Reading an interface one mutation at a time: a minibinder against a tail assembly chaperone

The target is a tail assembly chaperone from Caballeronia, possibly a single domain of it.

Target sequence: MPRKIEQRTEGVAFDCHVPDNVTEIYADGASEIQFGMPMSRILFHSVTKPADGQSPEERVARLALVLPTSALLELVANIATNTTPEVAESTKAAMAGFLGHVSTQIGRLVDITAAKKK

Starting binder sequence, the first baseline: SKSILEEIEDSYDEVKGNKEALINDVRDNAPALSDSSKENLISMTKAPGFSKEDFVIVVLMLLLAAFIQ

Structure prediction before any mutation:
Amino acid sequence: MPRKIEQRTEGVAFDCHVPDNVTEIYADGASEIQFGMPMSRILFHSVTKPADGQSPEERVARLALVLPTSALLELVANIATNTTPEVAESTKAAMAGFLGHVSTQIGRLVDITAAKKK
Amino acid sequence: SKSILEEIEDSYDEVKGNKEALINDVRDNAPALSDSSKENLISMTKAPGFSKEDFVIVVLMLLLAAFIQ
């Protein structure tokens, strides 16, 4: 059944229509970020052969998501604005995929930032 | 508590005097960034007038790259 996402917040108002036939693509993760101007790409992959100690993990690109660089930066900045170490920890067990990994990456960023302040 | 974006922003004054460390992080510690992405970010970092906003962009891309790998 088609649906609509409505957002009405300070400075943001939109309607997003979601038809029944939205394409879904499964990916195991993202292999590459192509940061450029005016467009960036994220390459998402599937694993075709797991690593076995003799050979590396084999992957195939399944989707290149192309978006304006400003949109990519806004997405990452919004995550960085709205995430604290406390929020990331509380959501980690309930999340699979992006948000669970975000708590790990935020911890790395905090460690890198603290080290660079020295 | 302080958000991650605020931590990044607050680090700018300490890091702007040591661009070489930031360039090395982009070059060596972000394998998920394509070669052209690394060139773009390093070029931003080397540019005269490297701003706080530019610094935030570079660090956000390092964060995203670390997340992806």
């Amino acid at each position: 059944m088609p649906r609509k996402i409505e957002q009405r917040t300070e400075g943001v108002a939109f309607d997003c229509h979601v038809p029944d036939n939205v394409t879904e693509i499964y990916a195991d993760g993202a292999s590459e970020i192509q940061f450029g101007m005016p467009m960036s790409r994220i390459l998402f992959h599937s694993v075709t052969k797991p690593a076995d100690g003799q050979s590396p993990e084999e992957r195939v690109a399944r989707l290149a998501l192309v978006l304006p660089t400003s949109a990519l930066l806004e997405l990452v900045a919004n995550i960085a604005t709205n995430t604290t170490p406390e929020v990331a920890e509380s959501t980690k067990a309930a999340m699979a995929g992006f948000l669970g990994h975000v708590s790990t990456q935020i911890g790395r960023l905090v460690d890198i930032t603290a080290a660079k302040k020295k | 508590s302080k958000s991650i974006l605020e931590e990044i922003e607050d680090s700018y004054d300490e890091v702007k005097g040591n661009k070489e460390a930031l360039i090395n992080d982009v070059r060596d510690n972000a394998p998920a960034l394509s070669d052209s992405s690394k060139e773009n970010l390093i070029s931003m970092t080397k540019a005269p007038g490297f701003s706080k906003e530019d610094f935030v962009i570079v660090v956000l891309m390092l964060l995203l790259a670390a997340f992806i790998q």

Every structure and every outcome described here is computed; nothing has been measured in a laboratory.

1. The first variant carries four mutations: D13->E and E14->K in helix 1, L22->F in helix 2 and F67->I in helix 4. Together they are disfavored by the calculation, and the baseline stays as it is. D13->E keeps the negative charge, E14->K reverses one, L22->F adds an aromatic ring, and F67->I replaces a ring with a smaller branched chain. Neither the baseline nor the variant has a reliably modelled position on the target, so there are no trustworthy contacts to compare. The result cannot be explained from the interface, nor can it be pinned on any one of the four.

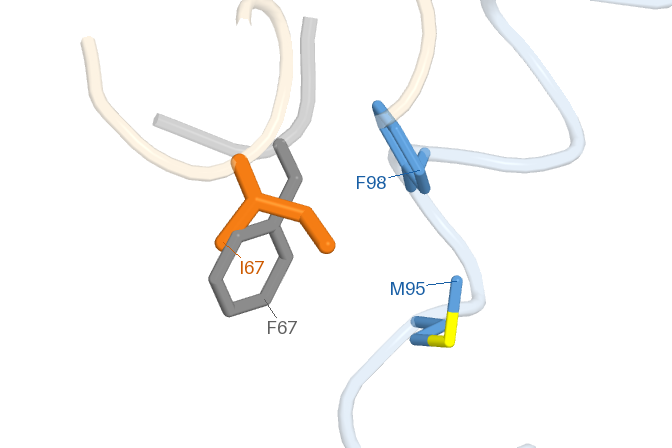
Close-up of F67->I, with the old binder laid onto the new pose, the old side chain in gray, the new one in orange, and target residues M95 and F98 in blue. Only one of the repeated predictions is pictured each time, with dashes for its possible hydrogen bonds; the text goes by what most predictions agree on, which may be fewer bonds.

2. The next variant has a single mutation, A32->L, in the loop between helices 2 and 3. It is computed to be favorable and becomes the new baseline. Before the change, the model gives no dependable placement for A32. Afterwards, L32 rests against the target's S31 and I33, and its backbone hydrogen-bonds with the backbone of I33. A likely reason is size: leucine offers far more nonpolar surface than alanine, which suits a neighbor such as I33. The backbone bond does not depend on leucine's side chain directly, but it appears in the model along with it.

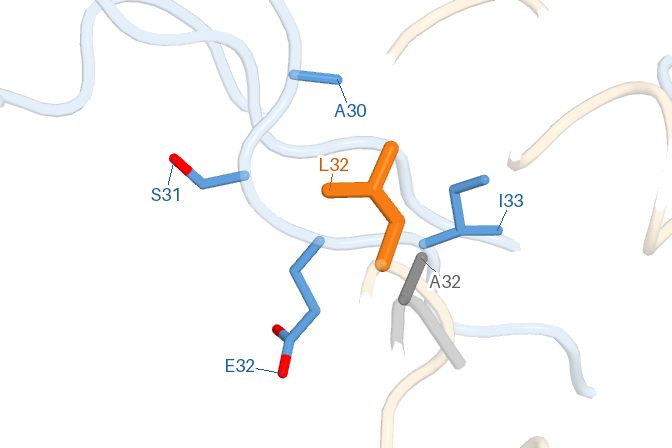
Close-up of A32->L with target residues A30, S31, E32 and I33.

3. Four mutations come together here: I4->V and L5->Y in helix 1, S37->K in helix 3 and L64->M in helix 4. The set is strongly disfavored by the calculation, so the baseline is kept. In that baseline, I4 sits against the target's A80, T83, P85, V102 and I106, and L5 against A80 and T81; the backbones of both bond to the target's backbone. The side chain of S37 hydrogen-bonds to the backbone of I33 and F35, while L64 covers I33, L72 and V76. In the variant none of these placements is reliable any more. Lysine is much longer than serine and charged, so it probably cannot replace the compact hydroxyl of S37, but the four changes are not separated and the blame stays shared.

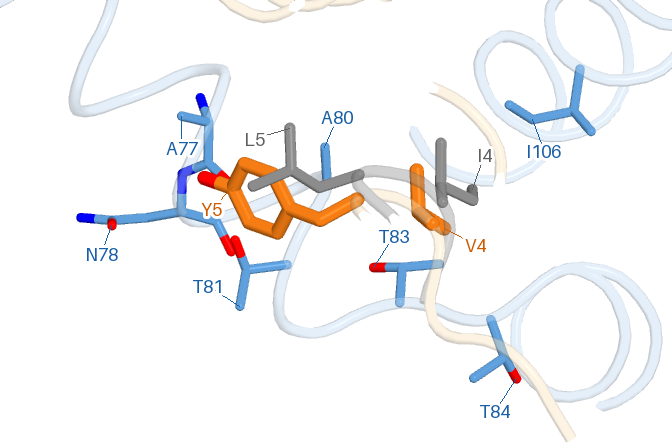
Close-up of I4->V and L5->Y, with the variant laid onto the earlier design's pose and target residues A77, N78, A80, T81, T83, T84 and I106.

4. F67->I, near the end of helix 4, is now tried alone. This time it is favored by the calculation and is carried forward. In the baseline, F67 lies against the target's F98, and its backbone hydrogen-bonds to H101. I67 gives up both and meets I79 instead. The whole pose shifts: the binder's M44 now reaches F35 and its L63 reaches V76, while V59 loses L109. Isoleucine and I79 are both nonpolar and should pair comfortably, but with so much moving at once, the gain may owe as much to the new pose as to the side chain itself.

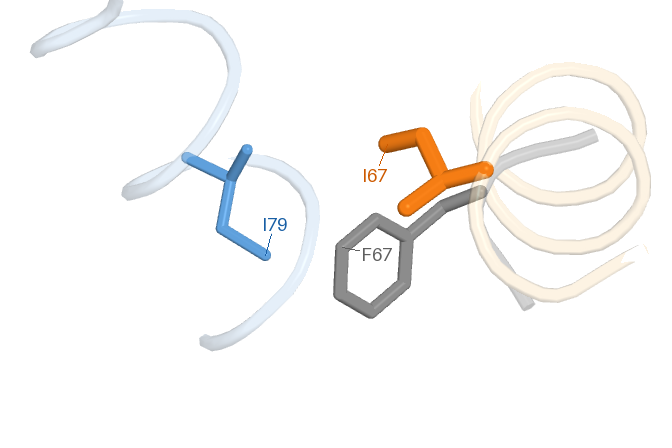
Close-up of F67->I, with the old binder laid onto the new pose and target residue I79.

5. I8->V is a mutation in helix 1 that trims the side chain by one carbon. The calculation neither favors nor disfavors it, and the baseline is unchanged. Neither I8 nor V8 keeps a lasting contact with the target. That probably explains the flat result: a small change between two nonpolar residues, away from the working surface, leaves the predicted interface little to respond to.

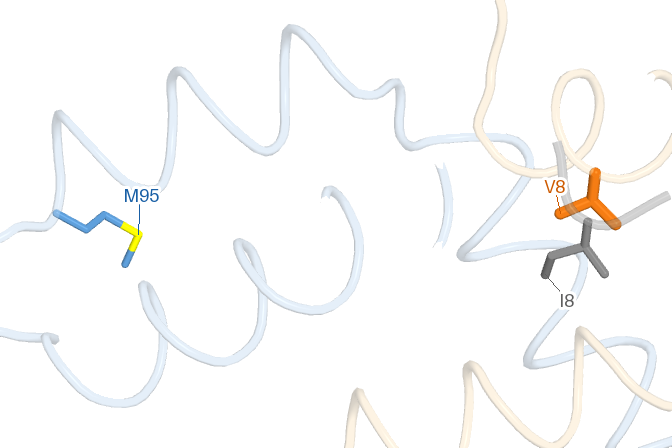
Close-up of I8->V with target residue M95.

6. In helix 4, L63->F replaces a branched aliphatic side chain with an aromatic one. The mutation is computed to be favorable, and F63 joins the baseline. L63 touches only V76 on the target; F63 still touches V76 and adds I79 and A80. The larger ring probably covers more of this nonpolar helix surface. Elsewhere, the side chain of the binder's N40 gains a hydrogen bond to the backbone of F35, while L60 loses its contact with L73.

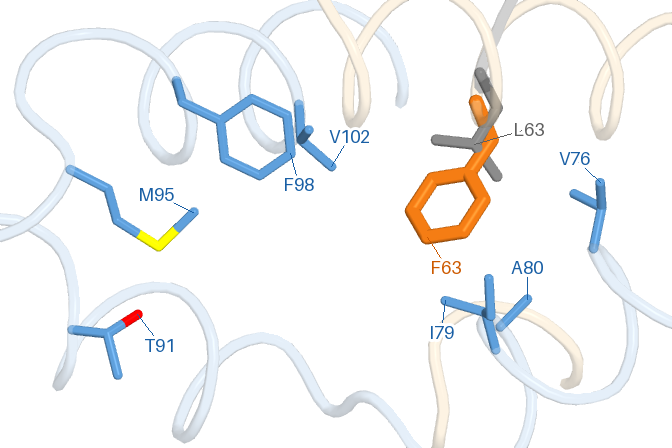
Close-up of L63->F with target residues V76, I79, A80, T91, M95, F98 and V102.

7. S34->D puts a negative charge into the loop that also holds L32. By the calculation it makes no real difference, so S34 remains in the baseline. Both side chains lie against the target's E32 and Q34, and in both cases the backbone of residue 34 bonds with the backbone of I33. What differs is that D34 now sits near E32, which carries the same charge. Like charges repel, so no benefit is expected from the aspartate; the preserved contacts may be what keeps the variant level.

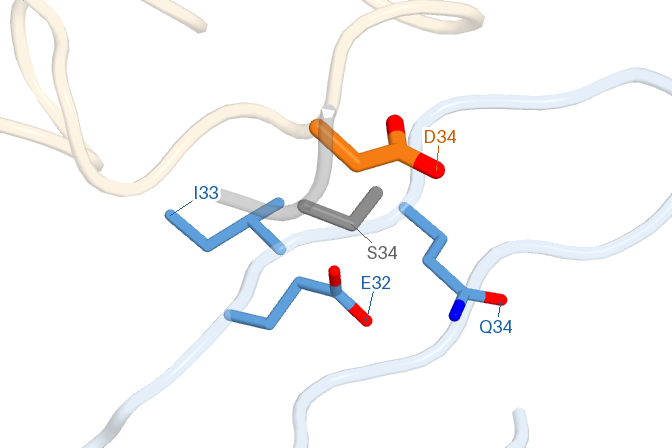
Close-up of S34->D with target residues E32, I33 and Q34.

8. L60->F makes the same kind of swap as L63->F, one helical turn earlier in helix 4. It is strongly disfavored by the calculation, and L60 stays. The direct contacts do not show why, since leucine and phenylalanine both touch the target's V76 and A77. The difference lies elsewhere, in a shifted pose. F63 gains M95, but at the other end of the binder S1 loses a hydrogen bond to E86, S3 loses T81, and the backbone of I4 loses its bond with A80. One inference is that the bulkier ring has no room here and pushes the binder out of register.

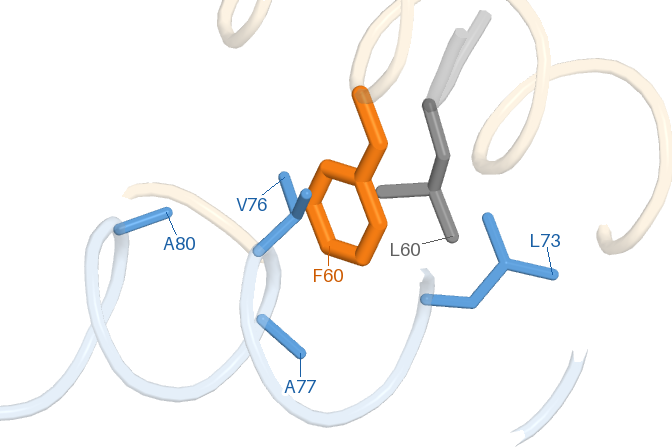
Close-up of L60->F with target residues L73, V76, A77 and A80.

9. L33->D replaces a nonpolar loop residue with a charged one. This mutation is computed to be very unfavorable, and the baseline keeps its leucine. L33 lies against the target's I33, one greasy side chain on another. With D33 the model no longer places the residue with any confidence. The likely reason is polarity: a carboxylate prefers water and gains nothing from a neighbor like isoleucine.

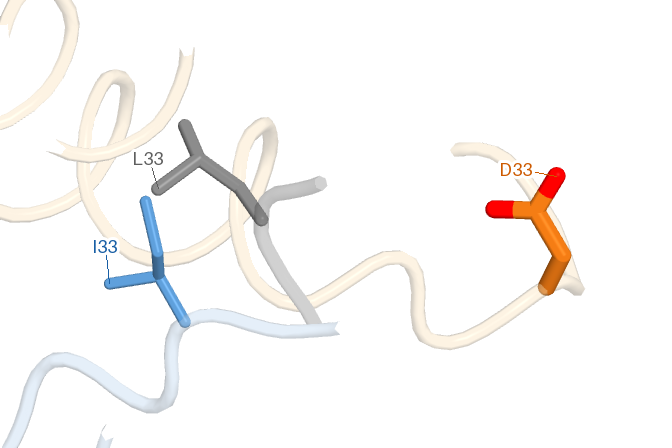
Close-up of L33->D, with the variant laid onto the earlier design's pose and target residue I33.

10. Two mutations are paired here: S34->N in the loop and A65->D in helix 4. The pair is favored by the calculation, and both are carried forward. N34 repeats what S34 does, lying against E32 and Q34 with its backbone bonded to that of I33. The visible change is at position 65, where A65 only grazes the target's I33 and D65 makes a fuller contact. Aspartate is larger than alanine and can simply reach further, which may help. Still, the two mutations are not tested apart, so neither can claim the gain.

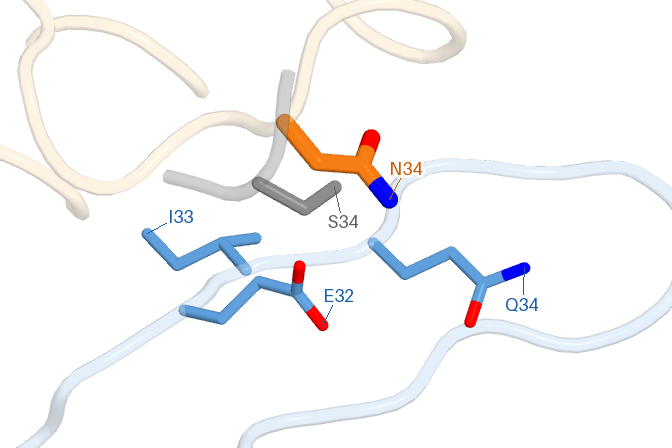
Close-up of S34->N with target residues E32, I33 and Q34.

11. This variant combines N40->I in helix 3 with F55->H, V56->K and V59->A in helix 4. The combination is computed to be favorable and becomes the baseline. N40 has only a marginal contact with the target's F35, whereas I40 sits firmly against it. The other three positions have no lasting contact with the target before or after. The pose also shifts, and the binder's I4 gains P85. A nonpolar isoleucine should suit the aromatic F35 better than a polar asparagine does, but the other three changes may contribute in ways the contacts do not reveal.

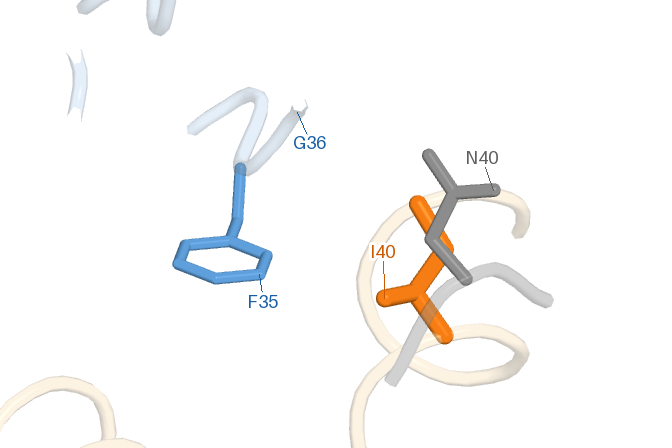
Close-up of N40->I with target residues F35 and G36.

12. L5->Y, seen earlier as one of four mutations, is now made alone in helix 1. The calculation rates it level with the baseline, which keeps L5. The leucine touches A80 and T81, and its backbone bonds with that of A80. Y5 keeps all of this and adds A77, while the neighboring I4 loses T84. The small gain and small loss may cancel. On this baseline, at least, tyrosine at position 5 is tolerated, so it is a weaker suspect for the earlier collapse.

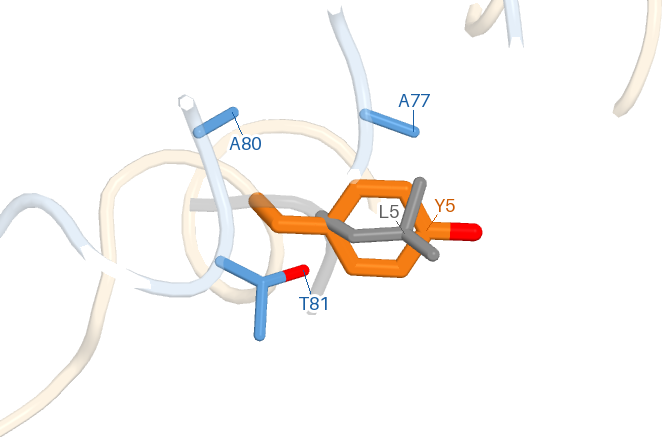
Close-up of L5->Y with target residues A77, A80 and T81.

13. D65->K reverses the charge at position 65 of helix 4. It is strongly disfavored by the calculation, and D65 is retained. The aspartate lies against the target's I33; the lysine hardly meets it. The pose shifts as well, and the binder's L32 loses A30. Lysine is longer and carries the opposite charge, and either property may disturb a spot that the shorter aspartate fills. The test shows that lysine is a poor replacement, not that aspartate alone produced the earlier gain.

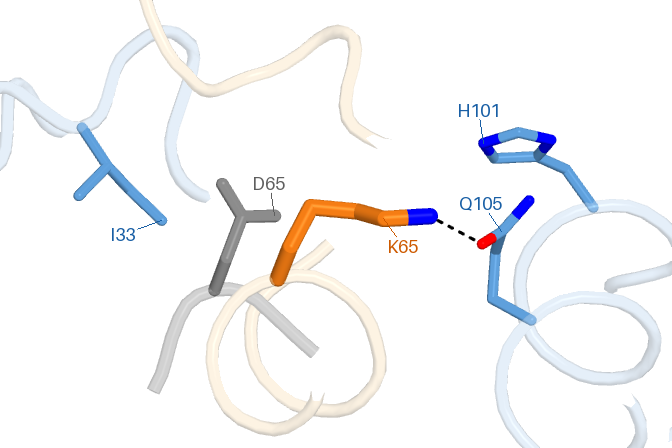
Close-up of D65->K with target residues I33, H101 and Q105.

14. A66->V enlarges a small residue in helix 4. The calculation sees no meaningful change, and the baseline stands. A66 has no lasting contact with the target, while V66 gains one with Q105. A new contact is not automatically a useful one: valine's nonpolar surface probably gains little from the polar side chain of glutamine.

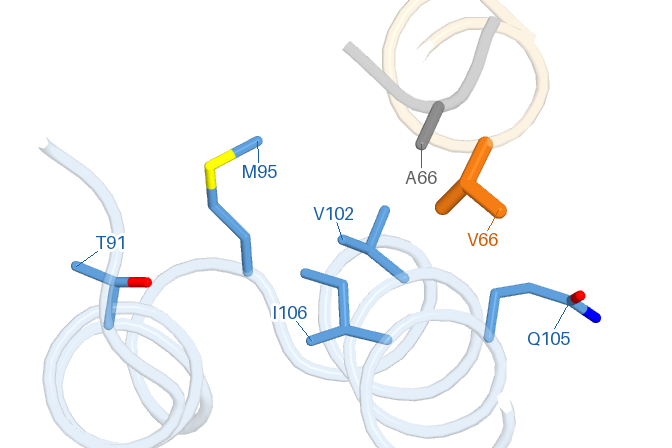
Close-up of A66->V with target residues T91, M95, V102, Q105 and I106.

15. N29->E adds a negative charge at the end of helix 2. It comes out even with the baseline, so N29 stays. Neither residue holds a stable contact with the target. As with I8, the position seems to lie outside the part of the binder that does the work, so even a new charge has little predicted effect.

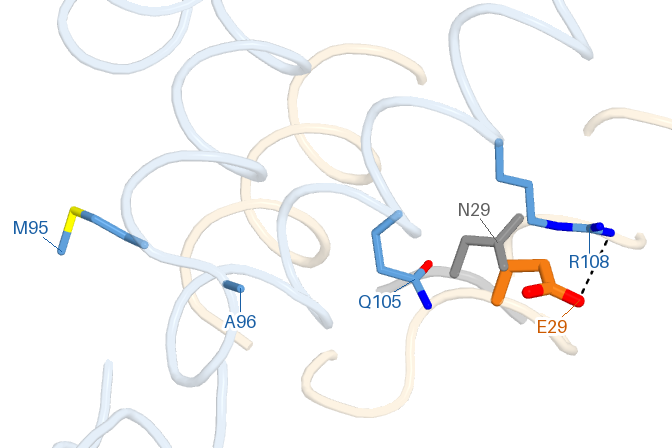
Close-up of N29->E with target residues M95, A96, Q105 and R108.

16. S3->V exchanges a small polar residue for a nonpolar one in the loop before helix 1. Again the calculation finds no clear difference, and S3 is kept. S3 touches the target's T81; V3 touches T81 and also T83. Threonine has both a methyl and a hydroxyl group, so it can accept either kind of neighbor, which may be why the swap is neutral.

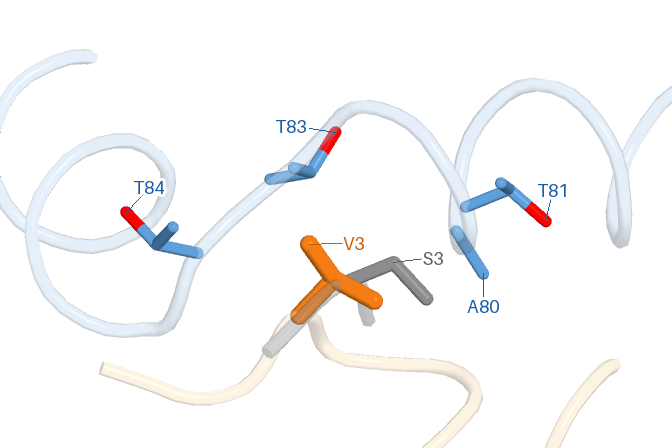
Close-up of S3->V with target residues A80, T81, T83 and T84.

17. I67->W places a large aromatic residue near the end of helix 4. The result is on a par with the baseline, which keeps I67. Both side chains lie against I79, but the pose shifts around the tryptophan. The binder's I68 gains F44 and loses I33, and D65 loses I33 too. The extra bulk may be paid for by these losses nearby.

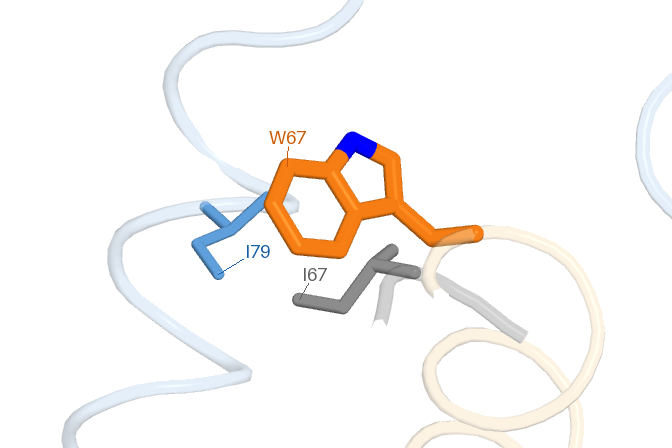
Close-up of I67->W with target residue I79.

18. The last variant has four mutations: S3->T and I4->L at the start of the binder, and L32->G and N34->S in the loop between helices 2 and 3. As a set they are disfavored by the calculation, and the baseline remains. T3 still touches T81, and S34 keeps every contact of N34. L4 gains a backbone bond with T83 but no longer touches T84 or P85. G32 keeps its backbone bond with I33, yet loses the side-chain contacts with A30, S31 and I33, and D65 loses I33 as well. Glycine has no side chain to cover a nonpolar patch, so L32->G is a plausible contributor, though not an isolated one.

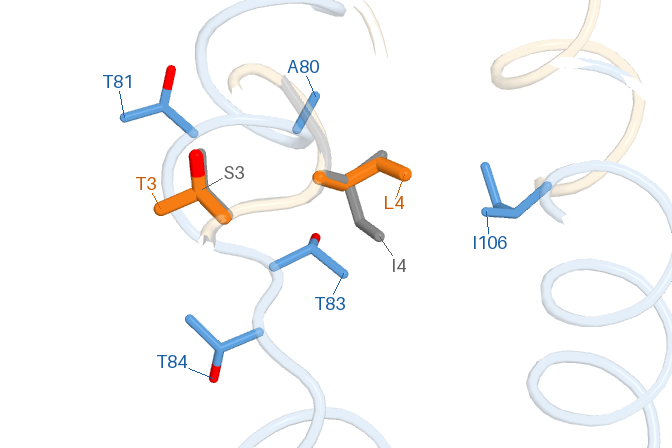
Close-up of I4->L and S3->T, with the old binder laid onto the new pose and target residues A80, T81, T83, T84 and I106.

The best design overall is therefore the variant from paragraph 11. It is computed to be far more favorable than the starting binder, and its interface is modelled with confidence.

Final binder sequence: SKSILEEIEDSYDEVKGNKEALINDVRDNAPLLNDSSKEILISMTKAPGFSKEDHKIVALMLFLDAIIQ

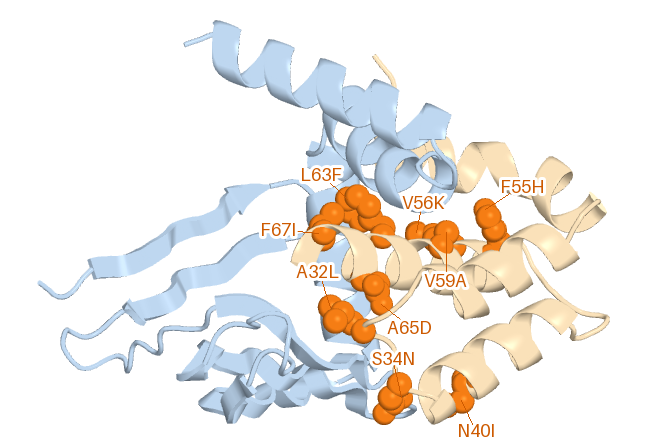
The whole final complex, with the target in pale blue, the binder in pale orange, and the side chains that differ from the start shown as orange spheres.

What does this target want from a binder? The predictions favor a mostly nonpolar surface that covers two neighboring regions: the strand around A30 to Q34 with F35 beside it, and the helix from L72 to A80 with the loop that follows.

At the strand, the binder's loop does much of the work. Leucine suits position 32, and position 33 should stay nonpolar, since aspartate there is strongly disfavored. Position 34 is more forgiving: its backbone bonds with I33 whether the side chain is serine, aspartate or asparagine. Nearby, S37 uses a small hydroxyl to reach the target's backbone, and lysine there appears only in a failed group. Isoleucine at position 40 suits F35, though its benefit was never isolated.

Along helix 4, size must match position. Phenylalanine is favored at 63, but at 60 leucine should stay. L64 bridges the two regions and is best left alone, although its methionine replacement was tested only in company. At 67, isoleucine improves on phenylalanine and tryptophan merely equals it. At 65, keep aspartate and avoid lysine.

In helix 1, I4 and L5 hold A80 through their backbones. Position 5 accepts leucine or tyrosine, while changes to I4 occur only in disfavored groups, so caution is sensible there.

The predictions favor avoiding charge against I33, extra bulk at position 60, and the loss of the side chain at 32. They also suggest spending little effort on positions such as 8 and 29, which do not meet the target.